Designing a minibinder against urease accessory protein UreE

The target is the bacterial urease accessory protein UreE.

Target sequence: MIVEEIQGNIANLSNSEKQKHVEKVYLENSDLVKRIQRVVTDHGTEIGIRLKQPIDLQYGDILYADDHNMIIVDVNSEDLLVIQPRTLQEMGDIAHQLGNRHLPAQFTETEMLVQYDYLVEDLLKSLGIPYVREDRKVNKAFRHIGHSHD

Starting binder sequence: GVPEEEPQMAEVEELLIKLLAVSSRGEVFKRLLSKVMSYLKNEDMKNALWSRATNGKVDEQFLARVLRHAFPKVSEERRRETARRIMEEAREQ

Predicted structure:
């Protein structure tokens, strides 16, 4: 099977629309930026992904759908440092310092997420910035600021 | 580490060396993979192991992560050493 475009995302489906038999492709975060790749579903179905548009894959993307079946993108959990600054000043300080190190990051309303690196953990300890090390699904790829699709 | 985890980690080390050395995705591969997965409680880690092993994308850092989930009471240093040893032994197969 060759997939050249994304059919939609499960976030935009009603519960009744999700009642199909579901196969999943589990991708690493680094695979989400690959427009051309060969993957195998959790049911053993071989898929060639060859996206025509310069987009990243993300959690919930629908690769295939018919009346009875759906193949969707899932993500494997990432080993994260979940940085939990106590104030806006702490968030600004740590985001600036890690940005100067060119580290890709994502943010929730209250957290800064970076991929685990022991040197980053040592920095957080030295600054007294609260954090936890956690496995978490990250819906979108970590990308450097200003990086564009090929 | 904890006495229960050390014999189990040695068993998992052997299973992972064999799993990474198997060139085909037949019944032997599936049995080895299923056995390693039985040491994991986290479904996301089971899926990640299955995905990476099936696609030939297992590396030392990922093995250390698998061992962290299977044997959290063993030290990080010992898990990293075991992951390194697994990759070295598997390459020698």
């Amino acid at each position: 099977m060759i997939v050249e475009e994304i059919q939609g995302n499960i976030a935009n489906l009603s519960n009744s629309e999700k009642q199909k038999h579901v196969e999943k492709v589990y991708l690493e975060n680094s695979d989400l930026v690959k427009r051309i790749q060969r993957v195998v579903t959790d049911h053993g179905t071989e898929i060639g992904i060859r996206l025509k548009q310069p987009i990243d894959l993300q959690y919930g993307d629908i690769l295939y759908a018919d009346d009875h079946n759906m193949i969707i993108v899932d993500v494997n959990s990432e080993d994260l440092l979940v940085i939990q600054p106590r104030t806006l000043q702490e968030m600004g300080d740590i985001a600036h310092q890690l940005g100067n190190r060119h580290l890709p990051a994502q943010f929730t309303e209250t957290e800064m997420l970076v991929q685990y690196d022991y040197l980053v953990e040592d920095l957080l300890k030295s600054l007294g910035i609260p954090y936890v090390r956690e496995d978490r699904k990250v819906n979108k790829a970590f990308r450097h600021i200003g990086h564009s699709h090929d | 580490g904890v006495p229960e985890e050390e014999p189990q980690m040695a068993e998992v080390e052997e299973l992972l060396i064999k799993l990474l050395a198997v060139s085909s995705r037949g019944e032997v591969f599936k049995r080895l993979l299923s056995k390693v997965m039985s040491y994991l409680k986290n479904e996301d880690m089971k899926n990640a192991l299955w995905s990476r092993a099936t696609n030939g994308k297992v590396d030392e850092q990922f093995l250390a992560r698998v061992l962290r989930h299977a044997f959290p009471k063993v030290s990080e240093e010992r898990r990293r050493e075991t992951a390194r040893r697994i990759m070295e032994e598997a390459r020698e197969q």

All structures here are computer models, and every effect on binding is predicted from them rather than measured.

1. Q: The starting binder, our first reference, has no reliable placement on the target, so Ala48 in its helix 3 has no assignable contacts. Does the replacement A48H do anything to binding? A: Yes, it strengthens predicted binding, and this design becomes the reference. His48 hydrogen-bonds to target Glu28 and rests against it and Asn76, probably providing an anchor that alanine cannot.

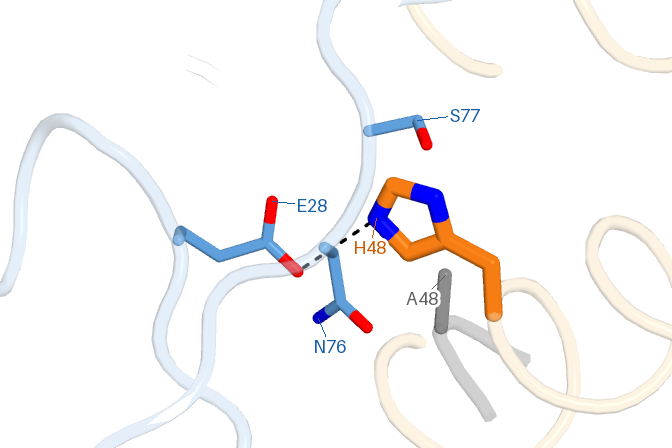
A48H beside target Glu28, Asn76 and Ser77, with the old side chain gray, the new one orange and target residues blue. Here and below, any dashes link polar atoms that lie close in one sampled model; the description keeps to bonds found in a majority of the models.

2. Q: Binder Arg68, in helix 4, forms salt bridges with target Asp79 and Asp135 and lies against Arg133 despite their like charges. How does R68Q affect the bound state? A: The modelled complex is greatly destabilised, leaving no dependable pose. Glutamine may be too small to cover this patch as arginine's broad, flat end does.

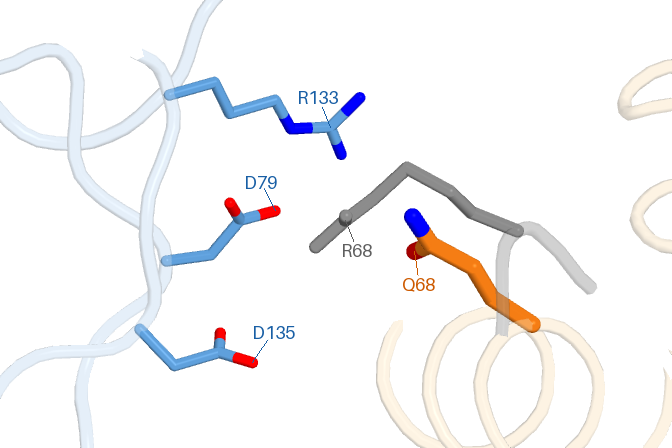
R68Q beside target Asp79, Arg133 and Asp135.

3. Q: Binder Glu6 (helix 1) has no lasting target contact, His48 engages target Glu28 and Asn76, and binder His69 (helix 4) hydrogen-bonds to target Asp135. Is a design with E6L, H48A and H69N worse than the reference? A: Yes, predicted binding is far worse, and its placement is uncertain. Undoing His48 is a plausible cause, though the other replacements may contribute.

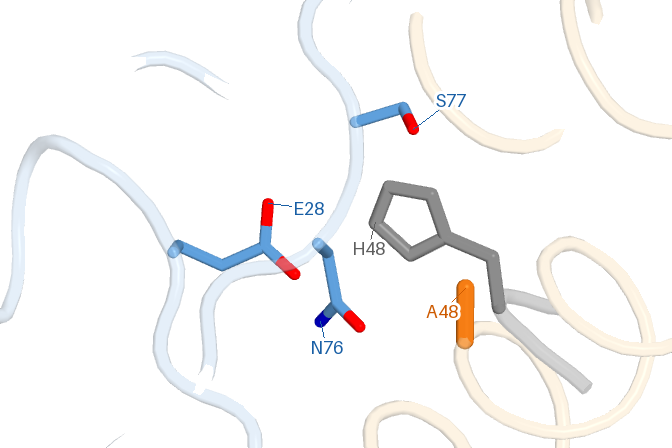
H48A beside target Glu28, Asn76 and Ser77.

4. Q: Is H48Q, which replaces the histidine touching target Glu28 and Asn76, deleterious to binding? A: Yes, severely so in the prediction, and no clear interface emerges. Glutamine can also form hydrogen bonds, which suggests that the shape of histidine's ring matters too.

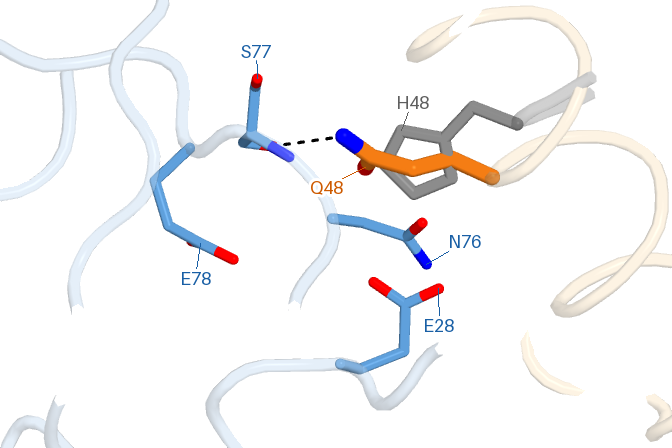
H48Q beside target Glu28, Asn76, Ser77 and Glu78.

5. Q: Binder Glu76, in helix 5, forms a salt bridge with target Arg133. Does E76I change binding at all? A: Yes, it weakens predicted binding, and the binder cannot be placed reliably. The likely cost is the charge pair, which hydrophobic isoleucine cannot make.

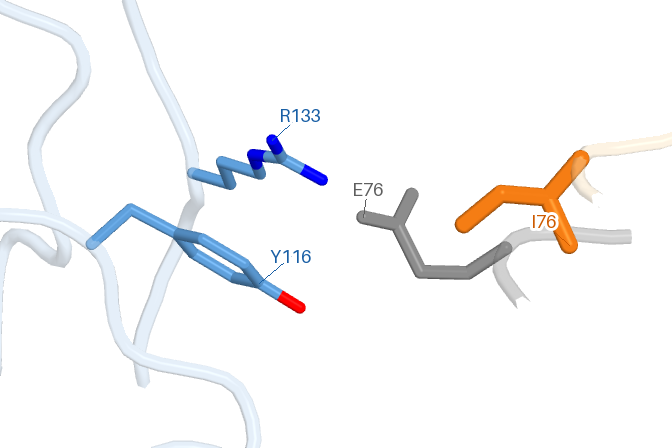
E76I beside target Tyr116 and Arg133.

6. Q: Binder Arg65, in helix 4, hydrogen-bonds to the backbone of target Ser77, touches Asp79 and forms a salt bridge with Asp135. What does R65K do to the bound state? A: It is predicted to destabilise it, and the pose becomes uncertain. Lysine keeps the charge but probably cannot span these partners as arginine's forked guanidinium group does.

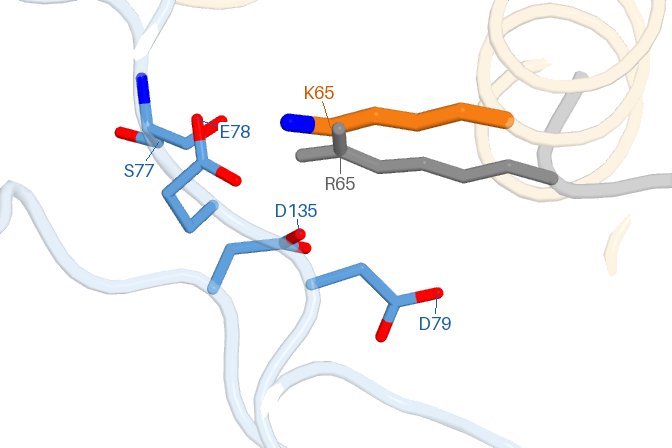
R65K beside target Ser77, Glu78, Asp79 and Asp135.

7. Q: H48K puts lysine where histidine meets target Glu28 and Asn76. Does this design bind worse than the reference? A: Yes, it is predicted to be far worse, with no settled binding position. A positive charge near Glu28 apparently cannot substitute for the fit of a compact ring.

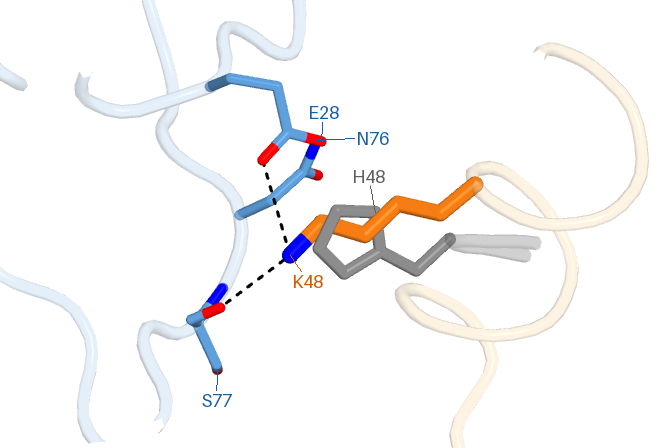
H48K beside target Glu28, Asn76 and Ser77.

8. Q: Binder Arg65 and Arg68 together contact target Ser77, Asp79, Arg133 and Asp135, while binder Arg80 (helix 5) leans on target Tyr118. Is combining R65Y, R68L and R80I deleterious? A: Yes, computed binding suffers greatly, and no trustworthy pose remains. Stripping arginines from beside an acidic patch is a likely cause, but no single replacement can be blamed.

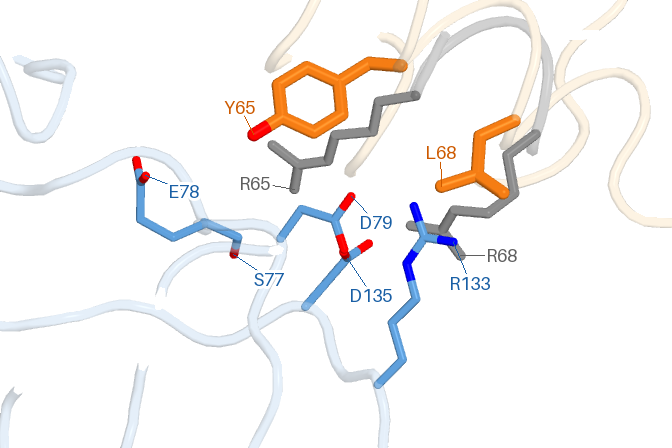
R65Y and R68L laid onto the earlier design's pose, with target Ser77, Glu78, Asp79, Arg133 and Asp135.

9. Q: Does E76Y, replacing the glutamate paired with target Arg133, do anything to binding? A: Yes, it weakens modelled binding. Tyr76 rests against target Tyr118, but the pairing with Arg133 is gone, as is binder Arg68's salt bridge to target Asp135. The aromatic contact seems not to repay these losses.

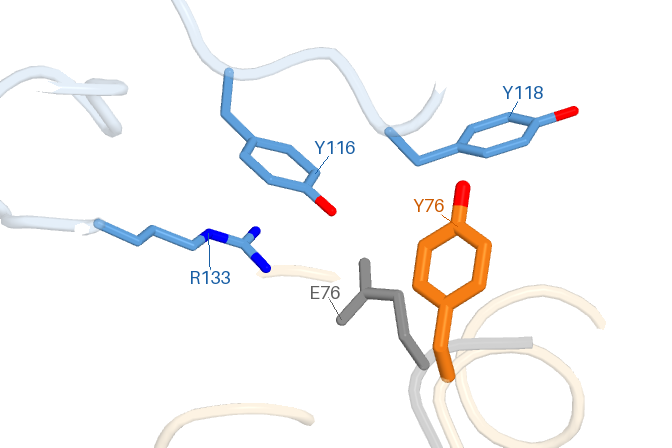
E76Y beside target Tyr116, Tyr118 and Arg133.

10. Q: Binder His69 hydrogen-bonds to target Asp135. How would you characterise the impact of H69K on the bound state? A: Its predicted stability is about the same, so the reference stays. Lys69 gains a salt bridge to Asp135, while binder Arg68 loses its bridges to target Asp79 and Asp135. Gain and loss may cancel.

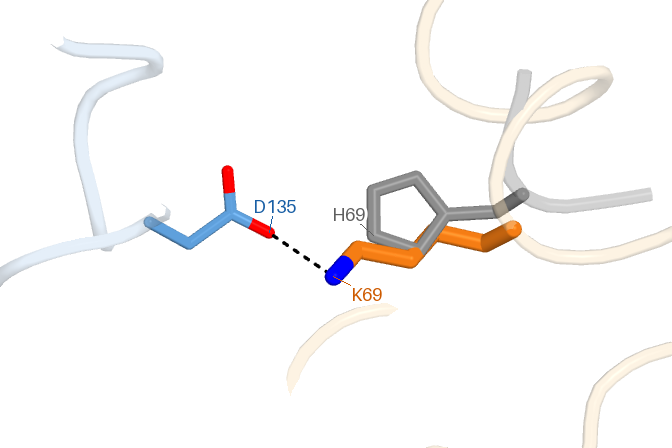
H69K beside target Asp135.

11. Q: Binder Arg52, in helix 3, lies along target Glu28 and forms a salt bridge with it. Is the R52H design worse than the reference? A: Yes, its computed binding is much worse, and its contacts cannot be assigned. Histidine, shorter and mostly uncharged, probably cannot maintain the bridge.

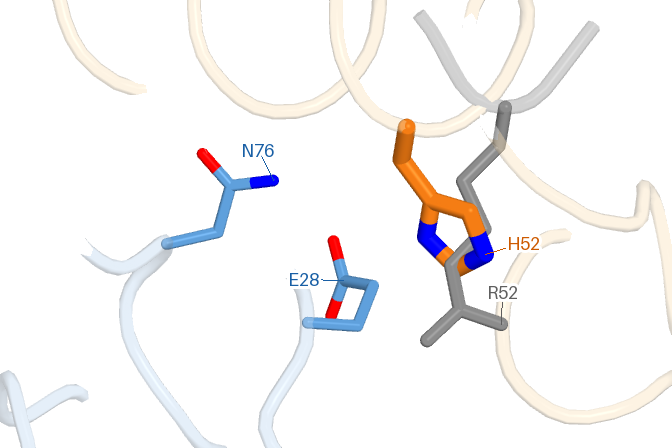
R52H beside target Glu28 and Asn76.

12. Q: Binder Ser51, in helix 3, only grazes target Asn76. Is S51R deleterious to binding? A: No, it is predicted to be highly advantageous, and it joins A48H in the reference. Arg51 lies against target Tyr26 and hydrogen-bonds to Asn76, so its longer reach probably helps. Elsewhere, binder Glu76 gains contact with target Tyr116, and binder Lys57 is no longer close to the like charge of target Lys34.

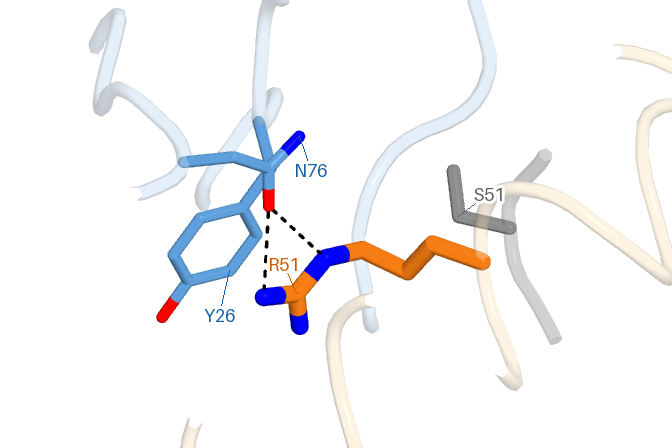
S51R beside target Tyr26 and Asn76.

13. Q: In this reference, binder Arg68 sits against target Arg133 without steady salt bridges. Does R68E affect binding? A: Yes, it sharply weakens predicted binding, leaving no reliable pose. Pairing with Arg133 might have seemed favorable, but glutamate lacks a broad surface and may be repelled by target Asp79 and Asp135.

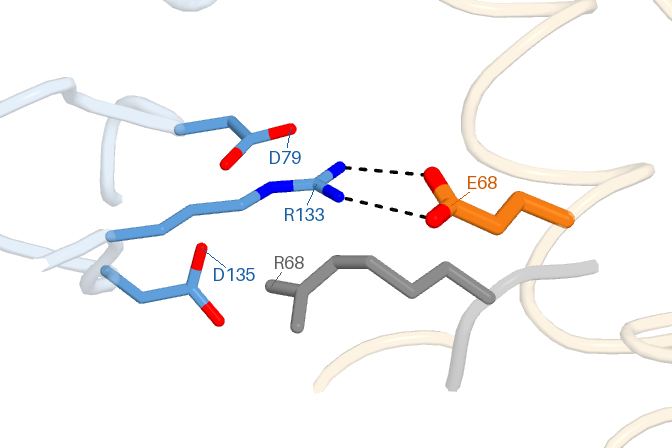
R68E beside target Asp79, Arg133 and Asp135.

14. Q: Binder Arg65 now touches target Glu78 as well as Ser77, Asp79 and Asp135. How does R65P affect the bound state? A: The modelled complex is strongly destabilised and has no well-defined arrangement. Proline cannot make arginine's polar contacts and may also distort helix 4.

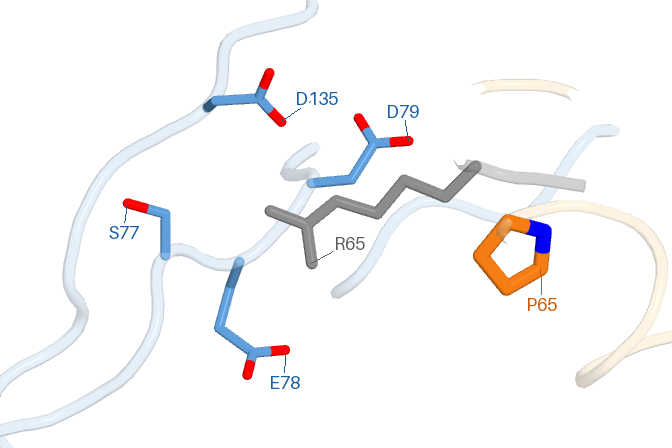
R65P beside target Ser77, Glu78, Asp79 and Asp135.

15. Q: Binder Arg51 meets target Tyr26 and Asn76, Lys57 in a binder loop brushes target Asp31, and binder Arg65 holds the patch around target Asp79. Is a design with R51Q, K57H and R65T worse than the reference? A: Yes, far worse by prediction, with no convincing placement. Losing the arginines probably matters most, although the effects cannot be separated.

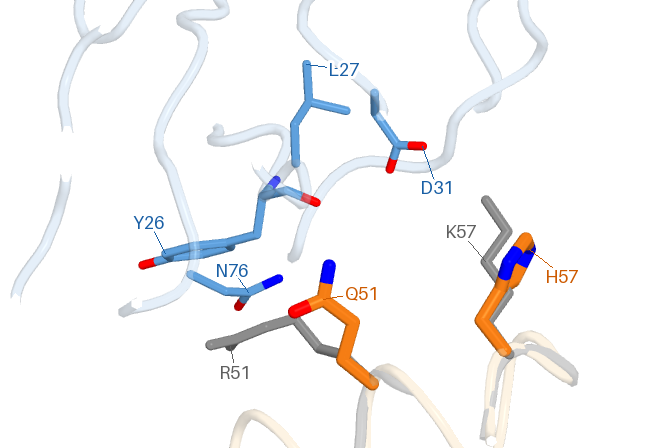
R51Q and K57H laid onto the earlier design's pose, with target Tyr26, Leu27, Asp31 and Asn76.

16. Q: Binder Lys57 scarcely reaches target Asp31, binder Gln61 (helix 4) hydrogen-bonds to the backbone of target Tyr116, and binder Arg68 adjoins target Arg133. Is combining K57R, Q61R and R68F deleterious? A: No, it improves predicted binding, and all three enter the reference. Arg57 forms a salt bridge with Asp31, though near positive target Lys34, and Arg61 keeps the backbone bond. Phe68 lies against Arg133 without charge repulsion, possibly as a cation–π pair. Any of these could account for the gain.

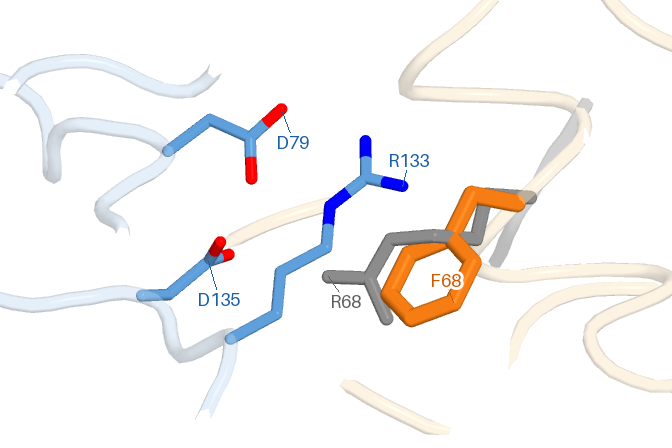
R68F beside target Asp79, Arg133 and Asp135.

17. Q: Binder Arg61 bonds to target Tyr116's backbone, binder Glu76 touches Tyr116 and pairs with target Arg133, and binder Arg80 rests on and hydrogen-bonds to target Tyr118. Do R61P, E76K and R80M together alter binding? A: Yes, they greatly weaken computed binding, and the pose becomes unreliable. A strained helix, lysine facing Arg133 and lost hydrogen bonds could each contribute.

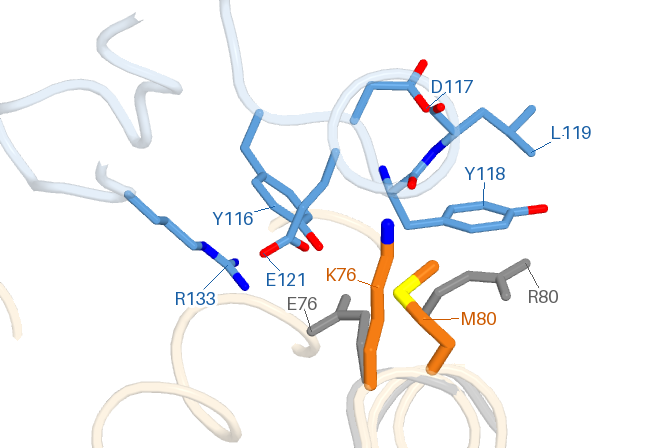
E76K and R80M laid onto the earlier design's pose, with target Tyr116, Asp117, Tyr118, Leu119, Glu121 and Arg133.

The best overall is design 16, carrying A48H, S51R, K57R, Q61R and R68F. It has a confidently modelled interface and is predicted to bind far better than the start.

Final binder sequence: GVPEEEPQMAEVEELLIKLLAVSSRGEVFKRLLSKVMSYLKNEDMKNHLWRRATNGRVDERFLARVLFHAFPKVSEERRRETARRIMEEAREQ

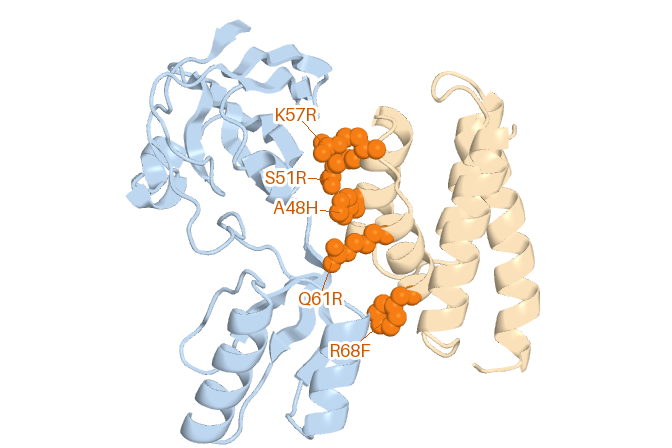
The whole final complex, with the target pale blue, the binder pale orange and side chains that differ from the start as orange spheres.

The predictions favor an arginine-rich binder face that meets the target's acidic residues and tyrosines. On helix 3, they favor His48 against target Glu28 and Asn76, Arg51 reaching target Tyr26 and Asn76, and Arg52 paired with Glu28. On helix 4, they favor Arg65 spanning the target's Ser77 backbone and Asp135, while position 69 accepts histidine or lysine. On helix 5, they favor acidic Glu76 opposite target Arg133.

Binder Arg57 by target Asp31, Arg61 by target Tyr116 and flat Phe68 against target Arg133 are supported only as a set. Binder Arg80 contacts target Tyr118, but is never tested alone.

The predictions disfavor glutamine or glutamate at binder position 68, loss of the acid at 76, and proline in helix 4. They also caution against seemingly mild replacements such as H48Q and R65K, since side-chain shape appears to matter here alongside polarity and charge.